The target was the SEA domain of the transmembrane cell adhesion receptor mua-3 from Caenorhabditis elegans.

Target sequence: VVESWNVPLWVVRDKEKPIVFSESFDNPQTPVYKDYSKRLEKGIEGCYPHTELKNAFVTAEVNDIVNPVLMNASYDTGLLFNTTVHFRKGMVHVPSDAYYQLIKYVTKENNNEVGDSELYLNPTQP

Starting antibody Fv, numbered sequentially along each chain: VH: QITLKESGPTLVKPTQTLTLTCTFSGFSLSTSNAYISWIRQPPGKALEWLALILTDDISSNNPSLKSRLTVTKDTSKNQVVLTMTNMDPVDTATYYCARFNIEQSLDYWGQGTLVTVSS VL: DIQMTQSPSSLSTSVGDRVTITCRASQGISKDLAWYQQKPGKAPKLLIYEASSLRSGVASRFSGSGSGTDFTFTISSLQPEDVATYFCQQDYTSPLTFGQGTKLEIK

Structure prediction before any mutation:
């Protein structure tokens, strides 16, 4: 039994290479969509053990990948991942803390990389 | 040249809704490590954190006030809006907006606006 | 929520003296602690972040130390312009929380 939260992540780089949205990211059946989704899910799973939510975290899943331009025309690079993060019910003290703890670890401790994914966040707001 | 300024009413009657706008310049919410937070301080008392807007759809709100608080942003206007419902005389305070930086915490503050709640 | 407890609540001392203020967190917060100065009628001013990092433009007589639960703020030689209330604040987890403040006065 879990509590679940939306955690949108703005990913801008794969290894050293900047990411540009393409239609292949809009289709869940493409190899690149599957590859990035799996890497990001495992990356998120690698982050929460370093946070105050380590005992509450269960799993993460990518729901879709969106062109960030659709959220704001000035967001013309990278990919917006809509993710859901699942926690054990009753163990999260402040529900919105899931997003804060992930972003804080990634930016302060992990050089903007999501776990070991080799995918790098833009820490600004999507 | 980073500045923030709070605007809105200075007198509110009990049960009314308070709406405050934070207008900022010298930075954009689309730059890395920039968020807006609301903090209040009753006269002569400690600072109380109210909210941090994280995304368009996610804010971290003080749980003691969470059902009363809504925070929204308008990135194109460099504005963040705090709405607080069902105001009570105990909510009389100076309200600040401040820039939050994950590395440097609350590094720039507005001058504050005193909101008095009385009939 | 993480409670931040400052000590002392107030302090009166002389120009040139060393001032020490402590802040205790109700659970470990690593080094995720900031110190602010607030003068009457003014917004708080960030002095120290990450427990010990001095903000650019802040006088070198101000310093901070500590990690985990116990933190110390020091003014090495008190100046007249340092009369203010000082607050600690944690950003380890949401909600962000402040200490109750330490009012510093000159005898």
């Amino acid at each position: 039994v879990v509590e679940s939260w939306n955690v949108p992540l703005w990913v801008v780089r794969d290894k050293e290479k900047p990411i540009v949205f393409s239609e292949s990211f809009d289709n869940p059946q493409t190899p690149v969509y599957k590859d990035y989704s799996k890497r990001l899910e495992k990356g998120i799973e690698g982050c929460y053990p370093h946070t105050e939510l380590k005992n509450a975290f269960v799993t993460a899943e990518v729901n879709d990948i969106v062109n960030p331009v659709l959220m704001n025309a000035s967001y013309d690079t990278g990919l917006l991942f809509n993710t859901t993060v699942h926690f054990r019910k009753g163990m999260v003290h402040v529900p919105s803390d899931a997003y804060y703890q992930l972003i804080k670890y990634v930016t302060k401790e992990n050089n903007n990389e999501v776990g070991d994914s080799e995918l790098y966040l833009n820490p600004t707001q999507p | 040249q980073i500045t923030l300024k709070e605007s809105g009413p200075t007198l509110v009657k009990p049960t009314q809704t308070l709406t405050l706008t934070c207008t900022f310049s010298g930075f954009s919410l689309s730059t890395s490590n920039a968020y807006i937070s609301w903090i209040r301080q009753p006269p002569g008392k400690a600072l109380e954190w109210l909210a941090l807007i994280l995304t368009d759809d996610i804010s971290s709100n003080n749980p003691s006030l969470k059902s009363r608080l809504t925070v929204t942003k308008d990135t194109s206007k460099n504005q963040v809006v705090l709405t607080m419902t069902n105001m009570d005389p105990v909510d009389t305070a100076t309200y600040y907006c401040a820039r939050f930086n994950i590395e440097q915490s609350l590094d720039y503050w507005g001058q504050g606006t005193l909101v008095t709640v009385s009939s | 929520d993480i409670q931040m407890t400052q000590s002392p609540s107030s302090l009166s001392t002389s120009v040139g003296d060393r001032v020490t203020i402590t802040c205790r967190a109700s659970q470990g917060i690593s080094k995720d602690l900031a110190w602010y100065q607030q003068k009457p009628g003014k917004a708080p001013k960030l002095l120290i972040y990450e427990a010990s990092s001095l903000r650019s433009g802040v006088a070198s007589r101000f310093s901070g130390s500590g990690s985990g639960t116990d933190f110390t703020f020091t003014i090495s030689s008190l100046q007249p312009e340092d009369v203010a209330t000082y607050f600690c604040q944690q950003d380890y987890t949401s909600p962000l929380t402040f200490g109750q403040g330490t009012k510093l006065e000159i005898k």

Nothing here was measured: every structure and every outcome is a computed prediction.

The first mutant was H:I58S + H:F100W + L:T93N (H: and L: mark the heavy and light chains, and target residues have no prefix). H:Ile58 had grazed the target around Tyr99, H:Phe100 had rested against Tyr100, and L:Thr93 had hydrogen-bonded to Glu52, Asp97 and Gln101. This mutant was expected to be a far weaker binder, so the starting design remained the template. It could not be placed reliably on the target, leaving crowding by tryptophan and disturbed hydrogen bonds as guesses at the cause.

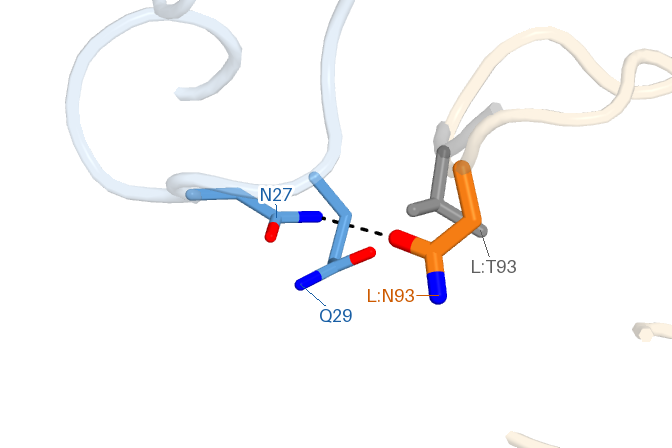
L:T93N near Asn27 and Gln29, with the old binder laid onto the new pose, the old side chain gray, the new one orange and target residues blue. These views use one predicted model apiece and draw its polar contacts as dashes; the discussion ignores those that don't recur across predictions.

In H:D56L + L:S94V, the outgoing aspartate had no stable contact, while the serine's backbone had bonded to Asp97. The pair was expected to make a far stronger binder and became the template. H:Leu56 reached Met71, and L:Val94 settled against the target's Val94, Asp97 and Tyr100. Burying more nonpolar surface probably helped, though neither substitution was tested alone.

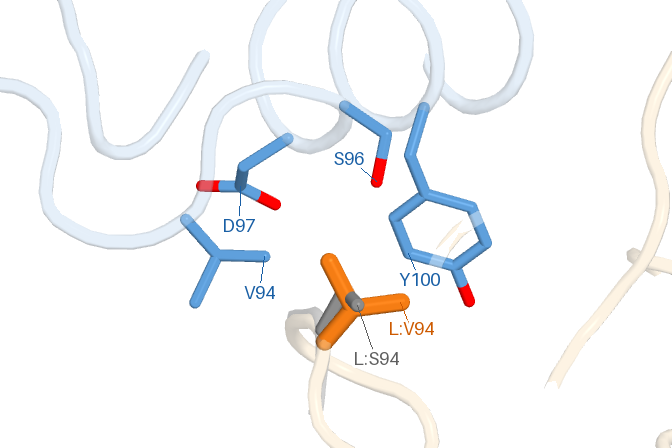
L:S94V beside the target's Val94, Ser96, Asp97 and Tyr100.

L:D91T + L:V94K replaced that new valine and an aspartate whose backbone had bonded to Tyr100. A much weaker binder was expected, and no dependable pose emerged. Lysine may have been too long and too charged for the partly nonpolar spot the valine had filled, but the threonine could have shared the blame.

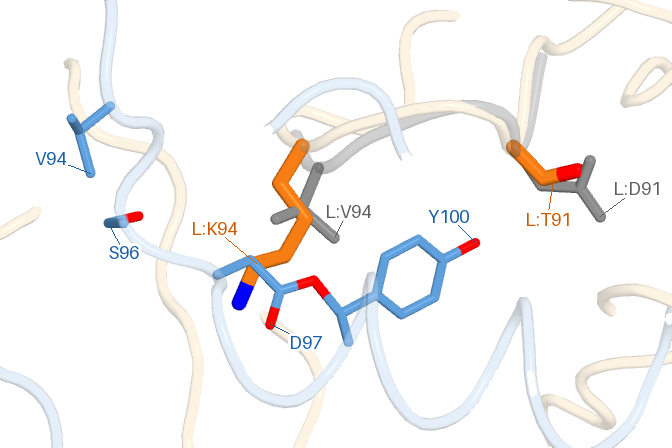
L:V94K + L:D91T with the target's Val94, Ser96, Asp97 and Tyr100.

Next came H:N33G + L:Y92R. H:Asn33 had touched Pro123 and Thr124, while L:Tyr92 had leaned on Glu52 and bonded through its backbone to Gln101. Expected binding was about the same, and the template stayed. Arginine kept the backbone bond and added a salt bridge to Glu52, but glycine hardly reached the target and L:Thr93 lost its bonds to Glu52 and Asp97. Gains and losses may have cancelled.

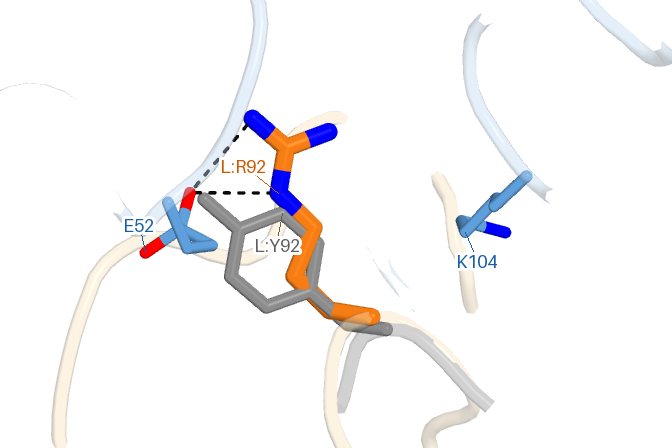
L:Y92R alongside Glu52 and Lys104.

H:I58E + H:I102Y + H:E103H altered two heavy-chain loops. H:Ile58 had contacted Pro8 and Tyr99, H:Ile102 had lain along the helix bearing Ile103, Lys104 and Lys108, and H:Glu103 had brushed Lys108. The mutant was expected to be neither a stronger nor a weaker binder and was set aside. H:Tyr102 added Tyr100 to its neighbours and H:His103 bonded to the backbone of Thr107, but H:Glu58 and H:Thr55 were no longer against Tyr99, perhaps offsetting those additions.

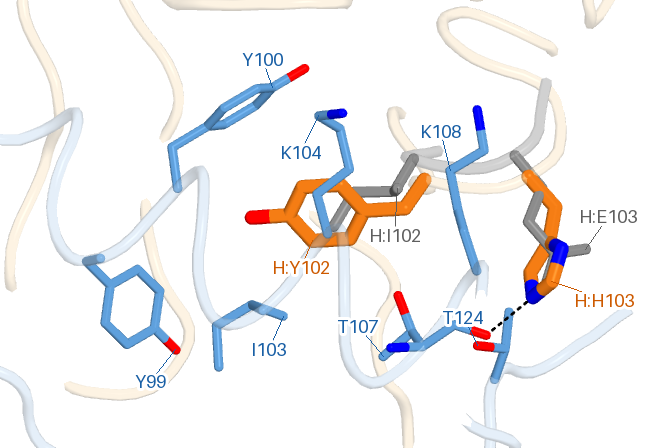
H:I102Y + H:E103H among Tyr100, Ile103, Lys104, Thr107, Lys108 and Thr124.

Before H:L54Y + L:D91H + L:T93I, the leucine had touched Tyr99, the aspartate's backbone had bonded to Tyr100, and the threonine had bonded to Glu52 and Asp97. Predicted strength held level, so the template was unchanged. H:Tyr54 spanned Tyr99 and Tyr100, L:His91 kept the backbone bond, and L:Ile93 merely rested on Glu52. Extra aromatic contact may have paid for the loss of the threonine hydroxyl.

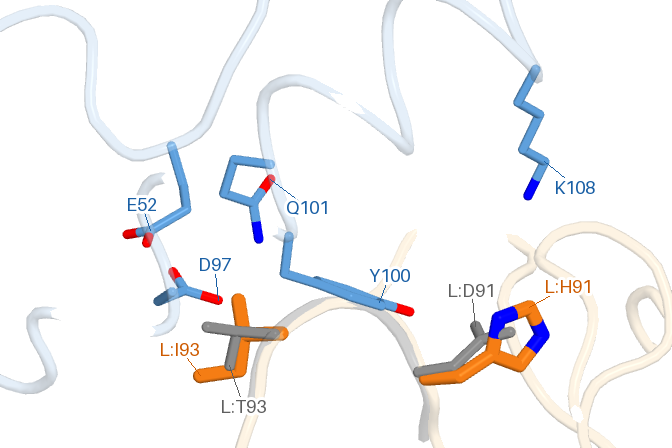
L:T93I + L:D91H with Glu52, Asp97, Tyr100, Gln101 and Lys108.

H:L56P + L:Y92L + L:V94S exchanged the leucine on Met71, the tyrosine on Glu52 and the valine beside Asp97 and Tyr100. This was expected to be a comparable binder and was not carried forward. Proline still met Met71, leucine preserved the contacts with Glu52 and Gln101, and serine regained its backbone bond to Asp97. That serine could return without net cost suggested that the earlier gain owed more to position H:56, although the accompanying substitutions left this uncertain.

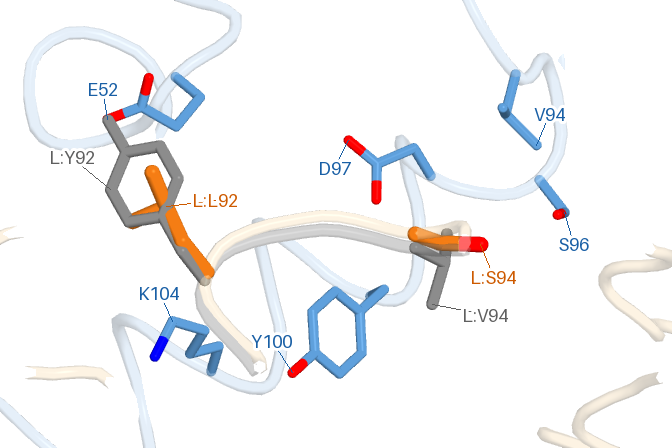
L:Y92L + L:V94S near the target's Glu52, Val94, Asp97 and Tyr100.

H:L56I + H:I102F + L:V94A kept three nonpolar sites nonpolar. The old residues had touched Met71, the helix from Ile103 to Lys108, and the patch around Asp97, respectively. The result was expected to be a stronger binder and took over as the template. H:Phe102 retained the helix contacts and extended to Tyr100, H:Ile56 lay against Pro126 with a hydrogen bond between their backbones, and L:Ala94 made only glancing contact. The first heavy-chain loop also gained bonds to the stretch from Asn122 to Thr124. A broad ring plausibly suited the helix, where lysine stems add to the nonpolar surface, but the credit belonged to the set.

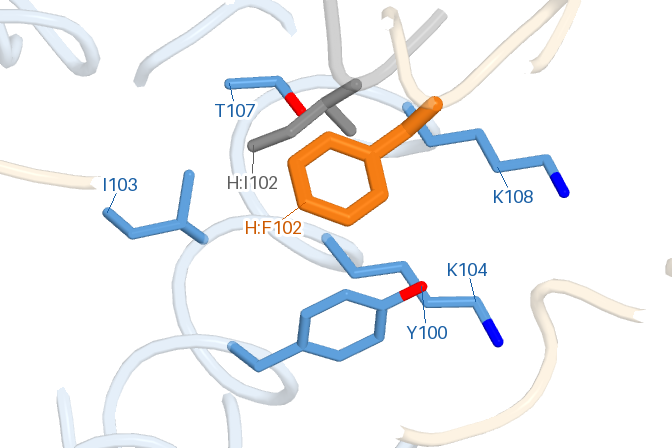
H:I102F against Tyr100, Ile103, Lys104, Thr107 and Lys108.

H:S30N + H:N33L + H:F102Q replaced that ring, along with a serine whose backbone had bonded to Asn122 and an asparagine touching Pro123. The expectation was a far weaker binder. With no trustworthy pose, new contacts could not be read. Putting a polar amide where phenylalanine had covered the helix was a plausible, unproven cause.

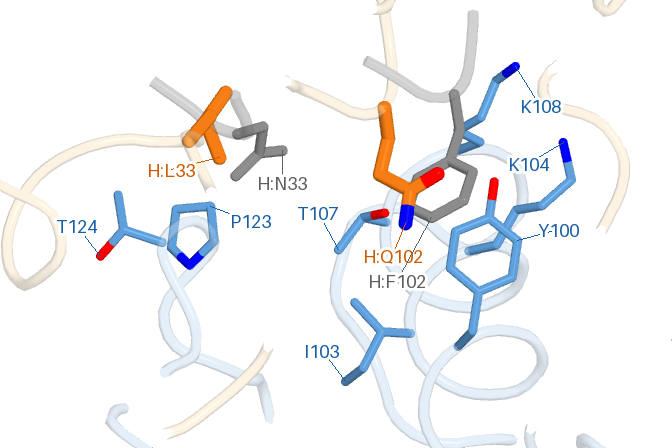
H:F102Q + H:N33L with Tyr100, Ile103, Lys104, Lys108, Pro123 and Thr124.

L:D32E + L:D91T changed two aspartates, the first salt-bridged to Lys104 and Lys108 and the second bonded through its backbone to Tyr100. This mutant was expected to be a weaker binder. Yet both salt bridges and the backbone bond survived, while heavy-chain contacts with the target's C-terminal tail reshuffled. The contacts offered no clear explanation for the decline.

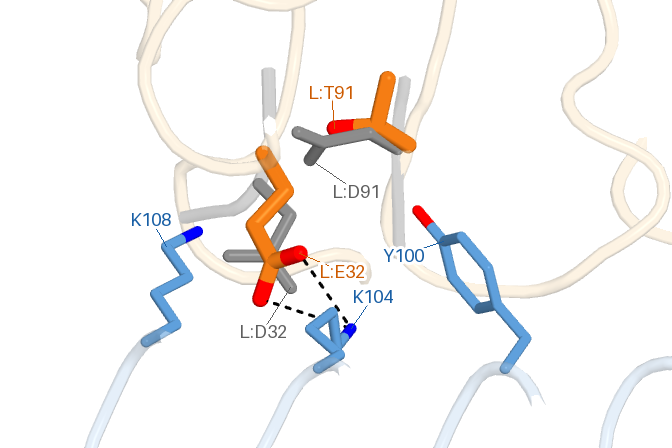
L:D32E + L:D91T facing Tyr100, Lys104 and Lys108.

H:F102W + L:D91W put tryptophans in place of the phenylalanine on the helix and the aspartate bonded to Tyr100. Together they were expected to give a weaker binder. H:Trp102 kept the ring's neighbours and bonded to Thr107, and L:Trp91 added a backbone bond to Lys104. Fitting two bulky rings may have strained the interface, whose bonds to the tail rearranged, but the local contacts did not reveal the cost.

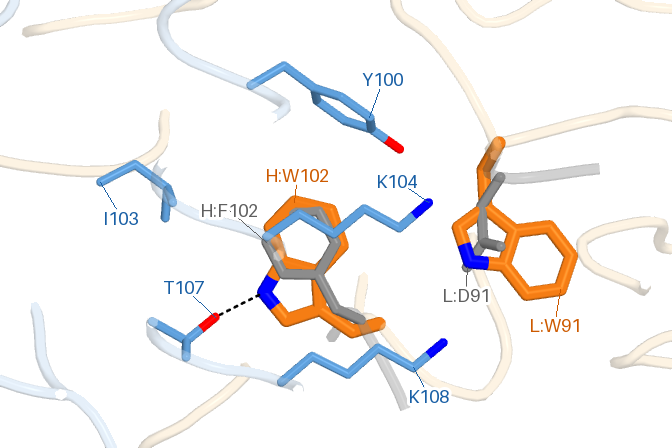
H:F102W + L:D91W around Tyr100, Ile103, Lys104, Thr107 and Lys108.

In H:S59L + H:F102L + L:A94M, the same phenylalanine changed along with a serine grazing Ser96 and an alanine grazing Asp97 and Tyr100. Predicted binding was far weaker. The pose shifted, and H:Leu102 touched Tyr100 and Thr107 but let go of Ile103, Lys104 and Lys108. H:Leu59 gained nothing, while L:Met94 pressed against Val94, Asp97 and Tyr100. Poorer coverage of the helix, or a push from the long methionine, could have been responsible.

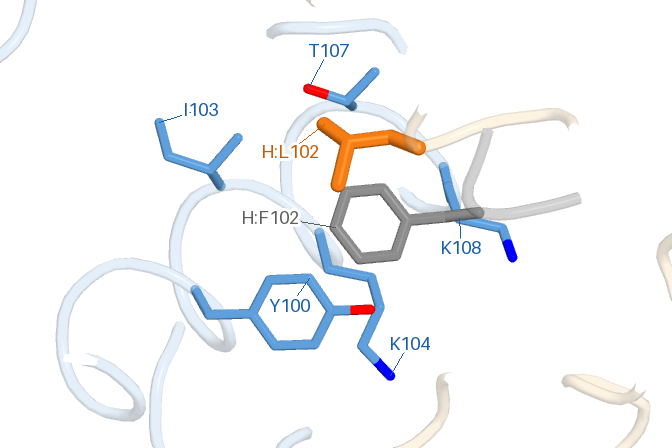
H:F102L shown with Tyr100, Ile103, Lys104, Thr107 and Lys108.

H:S59E + H:F102R + L:L96M revisited the serine near Ser96 and the ring on the helix, and also replaced a leucine resting on Tyr100. It was expected to be a much weaker binder. The antibody adopted a different pose, in which H:Arg102 paired with Asp26 and contacted Ile65 and Val66, while the other new residues found no lasting partner. A positive charge was probably unwelcome beside Lys104 and Lys108 at the original site.

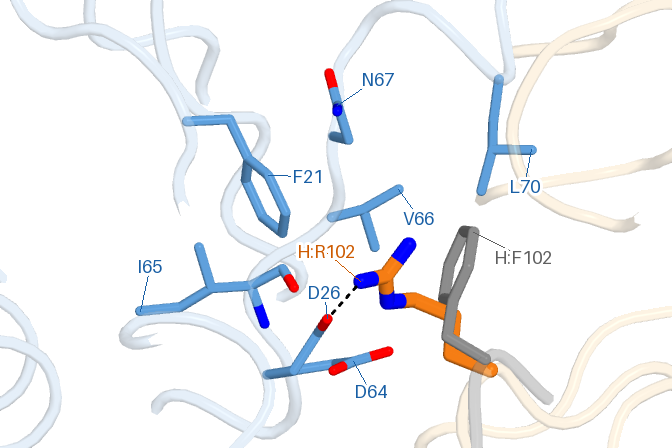
H:F102R near Asp26, Ile65 and Val66, with the old binder laid onto the new pose.

Of the residues replaced in H:I36V + H:T55N + L:P95T, only H:Thr55 had consistently touched the target, at Tyr99 and Pro126. The mutant was expected to be a slightly stronger binder and became the template. H:Asn55 stayed against Tyr99 and now hydrogen-bonded to it, L:Thr95 skimmed the target's Val94, and H:Val36 made no stable contact. Elsewhere, H:Leu54 regained Tyr100 and the framework residue H:Lys73 bonded to the tail's backbone. The new amide bond to Tyr99 may have contributed, though its effect was not isolated.

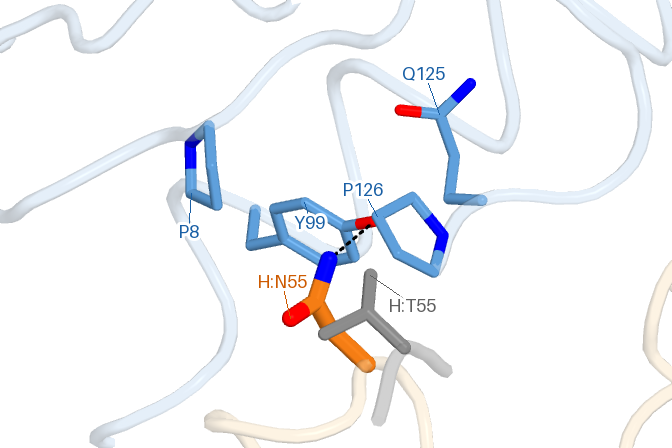
H:T55N among Pro8, Tyr99, Gln125 and Pro126.

H:N55Y + H:I56W + L:E50D swapped the asparagine on Tyr99, the isoleucine on Pro126 and a glutamate paired with Lys108. Expected strength hardly moved, and the template was retained. H:Trp56 spread across Pro8, Trp10, Met71, Tyr99 and the tail, taking over the hydrogen bond to Tyr99. H:Tyr55 lay along Pro123 to Gln125, and L:Asp50 kept the salt bridge. Why so much new contact brought no benefit was unclear.

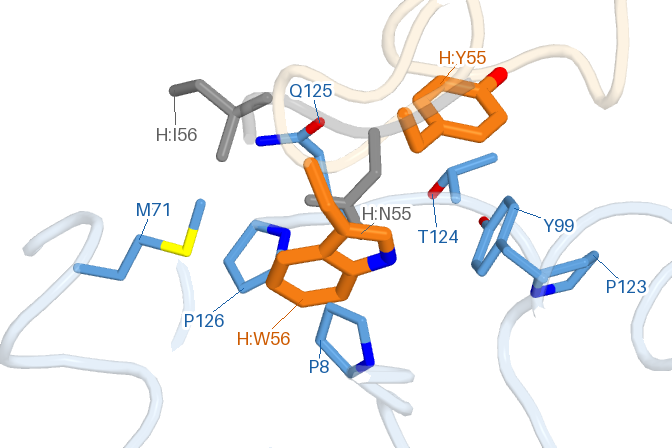
H:I56W + H:N55Y with Pro8, Met71, Tyr99 and Pro123 through Pro126.

For H:Y35W + H:I56A + L:T93F, the outgoing tyrosine had brushed Ile103 and Pro123, the isoleucine had held Pro126, and the threonine had by now only faint contacts around Glu52 and Asp97. A weaker binder was expected. H:Trp35 reached Tyr99, Tyr100 and Ile103, and L:Phe93 met Glu52 and Tyr100, but H:Ala56 lost touch with the target and H:Asn55 left Tyr99. Loosening this second heavy-chain loop seemed to outweigh what the rings added.

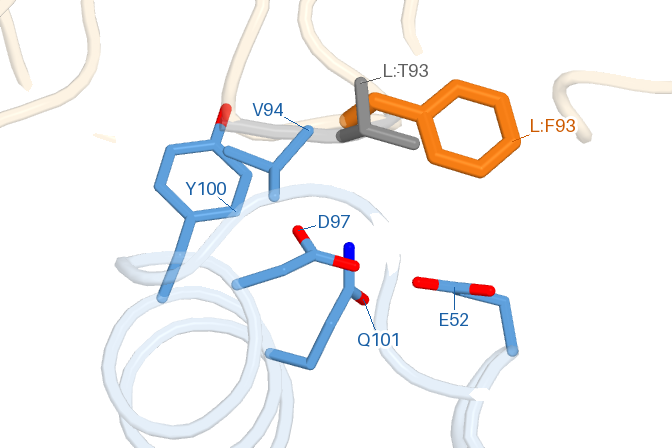
L:T93F beside the target's Glu52, Val94, Asp97, Tyr100 and Gln101.

L:T93R + L:A94S + L:L96F reworked the third light-chain loop. Threonine had lightly touched Glu52, alanine had sat against Ser96 and Tyr100 with a backbone bond to Asp97, and leucine had just reached Tyr100. The mutant was expected to bind about as well as the template, which stayed. Arginine formed a salt bridge with Glu52, serine bonded to Ser96 and Asp97, and phenylalanine lay against Tyr100. H:Asn55 lost Tyr99, however, possibly balancing these gains.

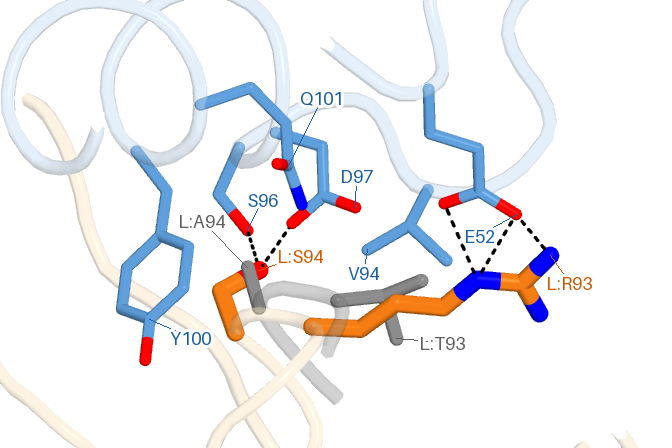
L:A94S + L:T93R near Glu52, Ser96, Asp97 and Tyr100.

H:N33K + L:Y92S replaced the asparagine on Pro123 and the tyrosine contacting Glu52 and Gln101. An equally strong binder, more or less, was expected, and neither substitution was kept. Lysine still touched Pro123 and bonded to the backbone of Thr107. Serine hydrogen-bonded to Glu52 and, through its backbone, to Gln101 and Lys104. The tyrosine ring appeared dispensable, perhaps because every residue tried there could supply the backbone bond to Gln101.

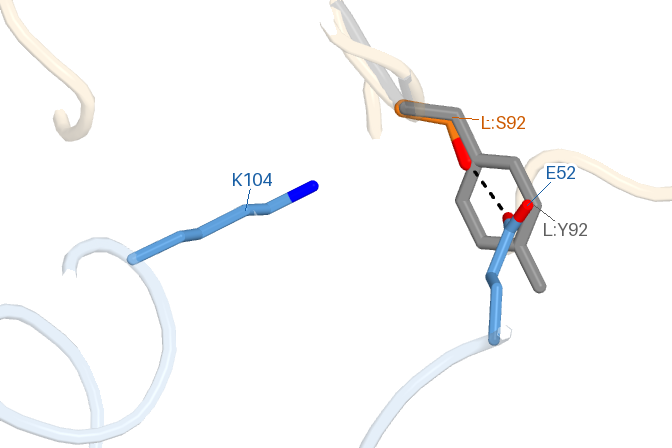
L:Y92S with Glu52 and Lys104.

The best design overall was the template carrying H:I36V + H:T55N + H:D56I + H:I102F + L:S94A + L:P95T, and it was expected to be a far stronger binder than the starting antibody.

Its sequence: VH: QITLKESGPTLVKPTQTLTLTCTFSGFSLSTSNAYVSWIRQPPGKALEWLALILNIDISSNNPSLKSRLTVTKDTSKNQVVLTMTNMDPVDTATYYCARFNFEQSLDYWGQGTLVTVSS VL: DIQMTQSPSSLSTSVGDRVTITCRASQGISKDLAWYQQKPGKAPKLLIYEASSLRSGVASRFSGSGSGTDFTFTISSLQPEDVATYFCQQDYTATLTFGQGTKLEIK

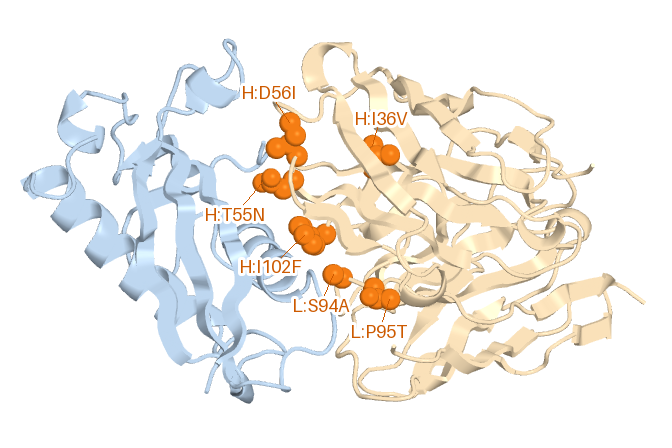
The whole final complex, with the target pale blue, the binder pale orange and side chains that differ from the start as orange spheres.

Taken together, the predictions favored a binder that covered the target helix from Tyr99 to Lys108 with nonpolar side chains and met its lysines with acids. H:Leu52, H:Leu54 and H:Phe100 gathered around Tyr100, H:Asn55 and H:Ile58 held Tyr99, and L:Asp32 and L:Glu50 supplied the salt bridges. At H:102 the preferred design had phenylalanine, with isoleucine and tyrosine also workable. At H:56 the predictions leaned toward a nonpolar residue large enough to reach Met71 or Pro126, rather than aspartate or alanine. Positions L:91, L:92 and L:94 contributed backbone hydrogen bonds, with L:92 accepting varied side chains and L:94 suiting small ones such as alanine, serine or valine.

The predictions disfavored mutants carrying glutamine, arginine, leucine or tryptophan at H:102, lysine or methionine at L:94, and threonine or tryptophan at L:91. Each came with other substitutions, so these warnings apply most firmly to the combinations tried. Extra bulk or an added salt bridge to Glu52 did not reliably improve predicted binding, and the favored designs combined modest changes in size with continued coverage of the helix.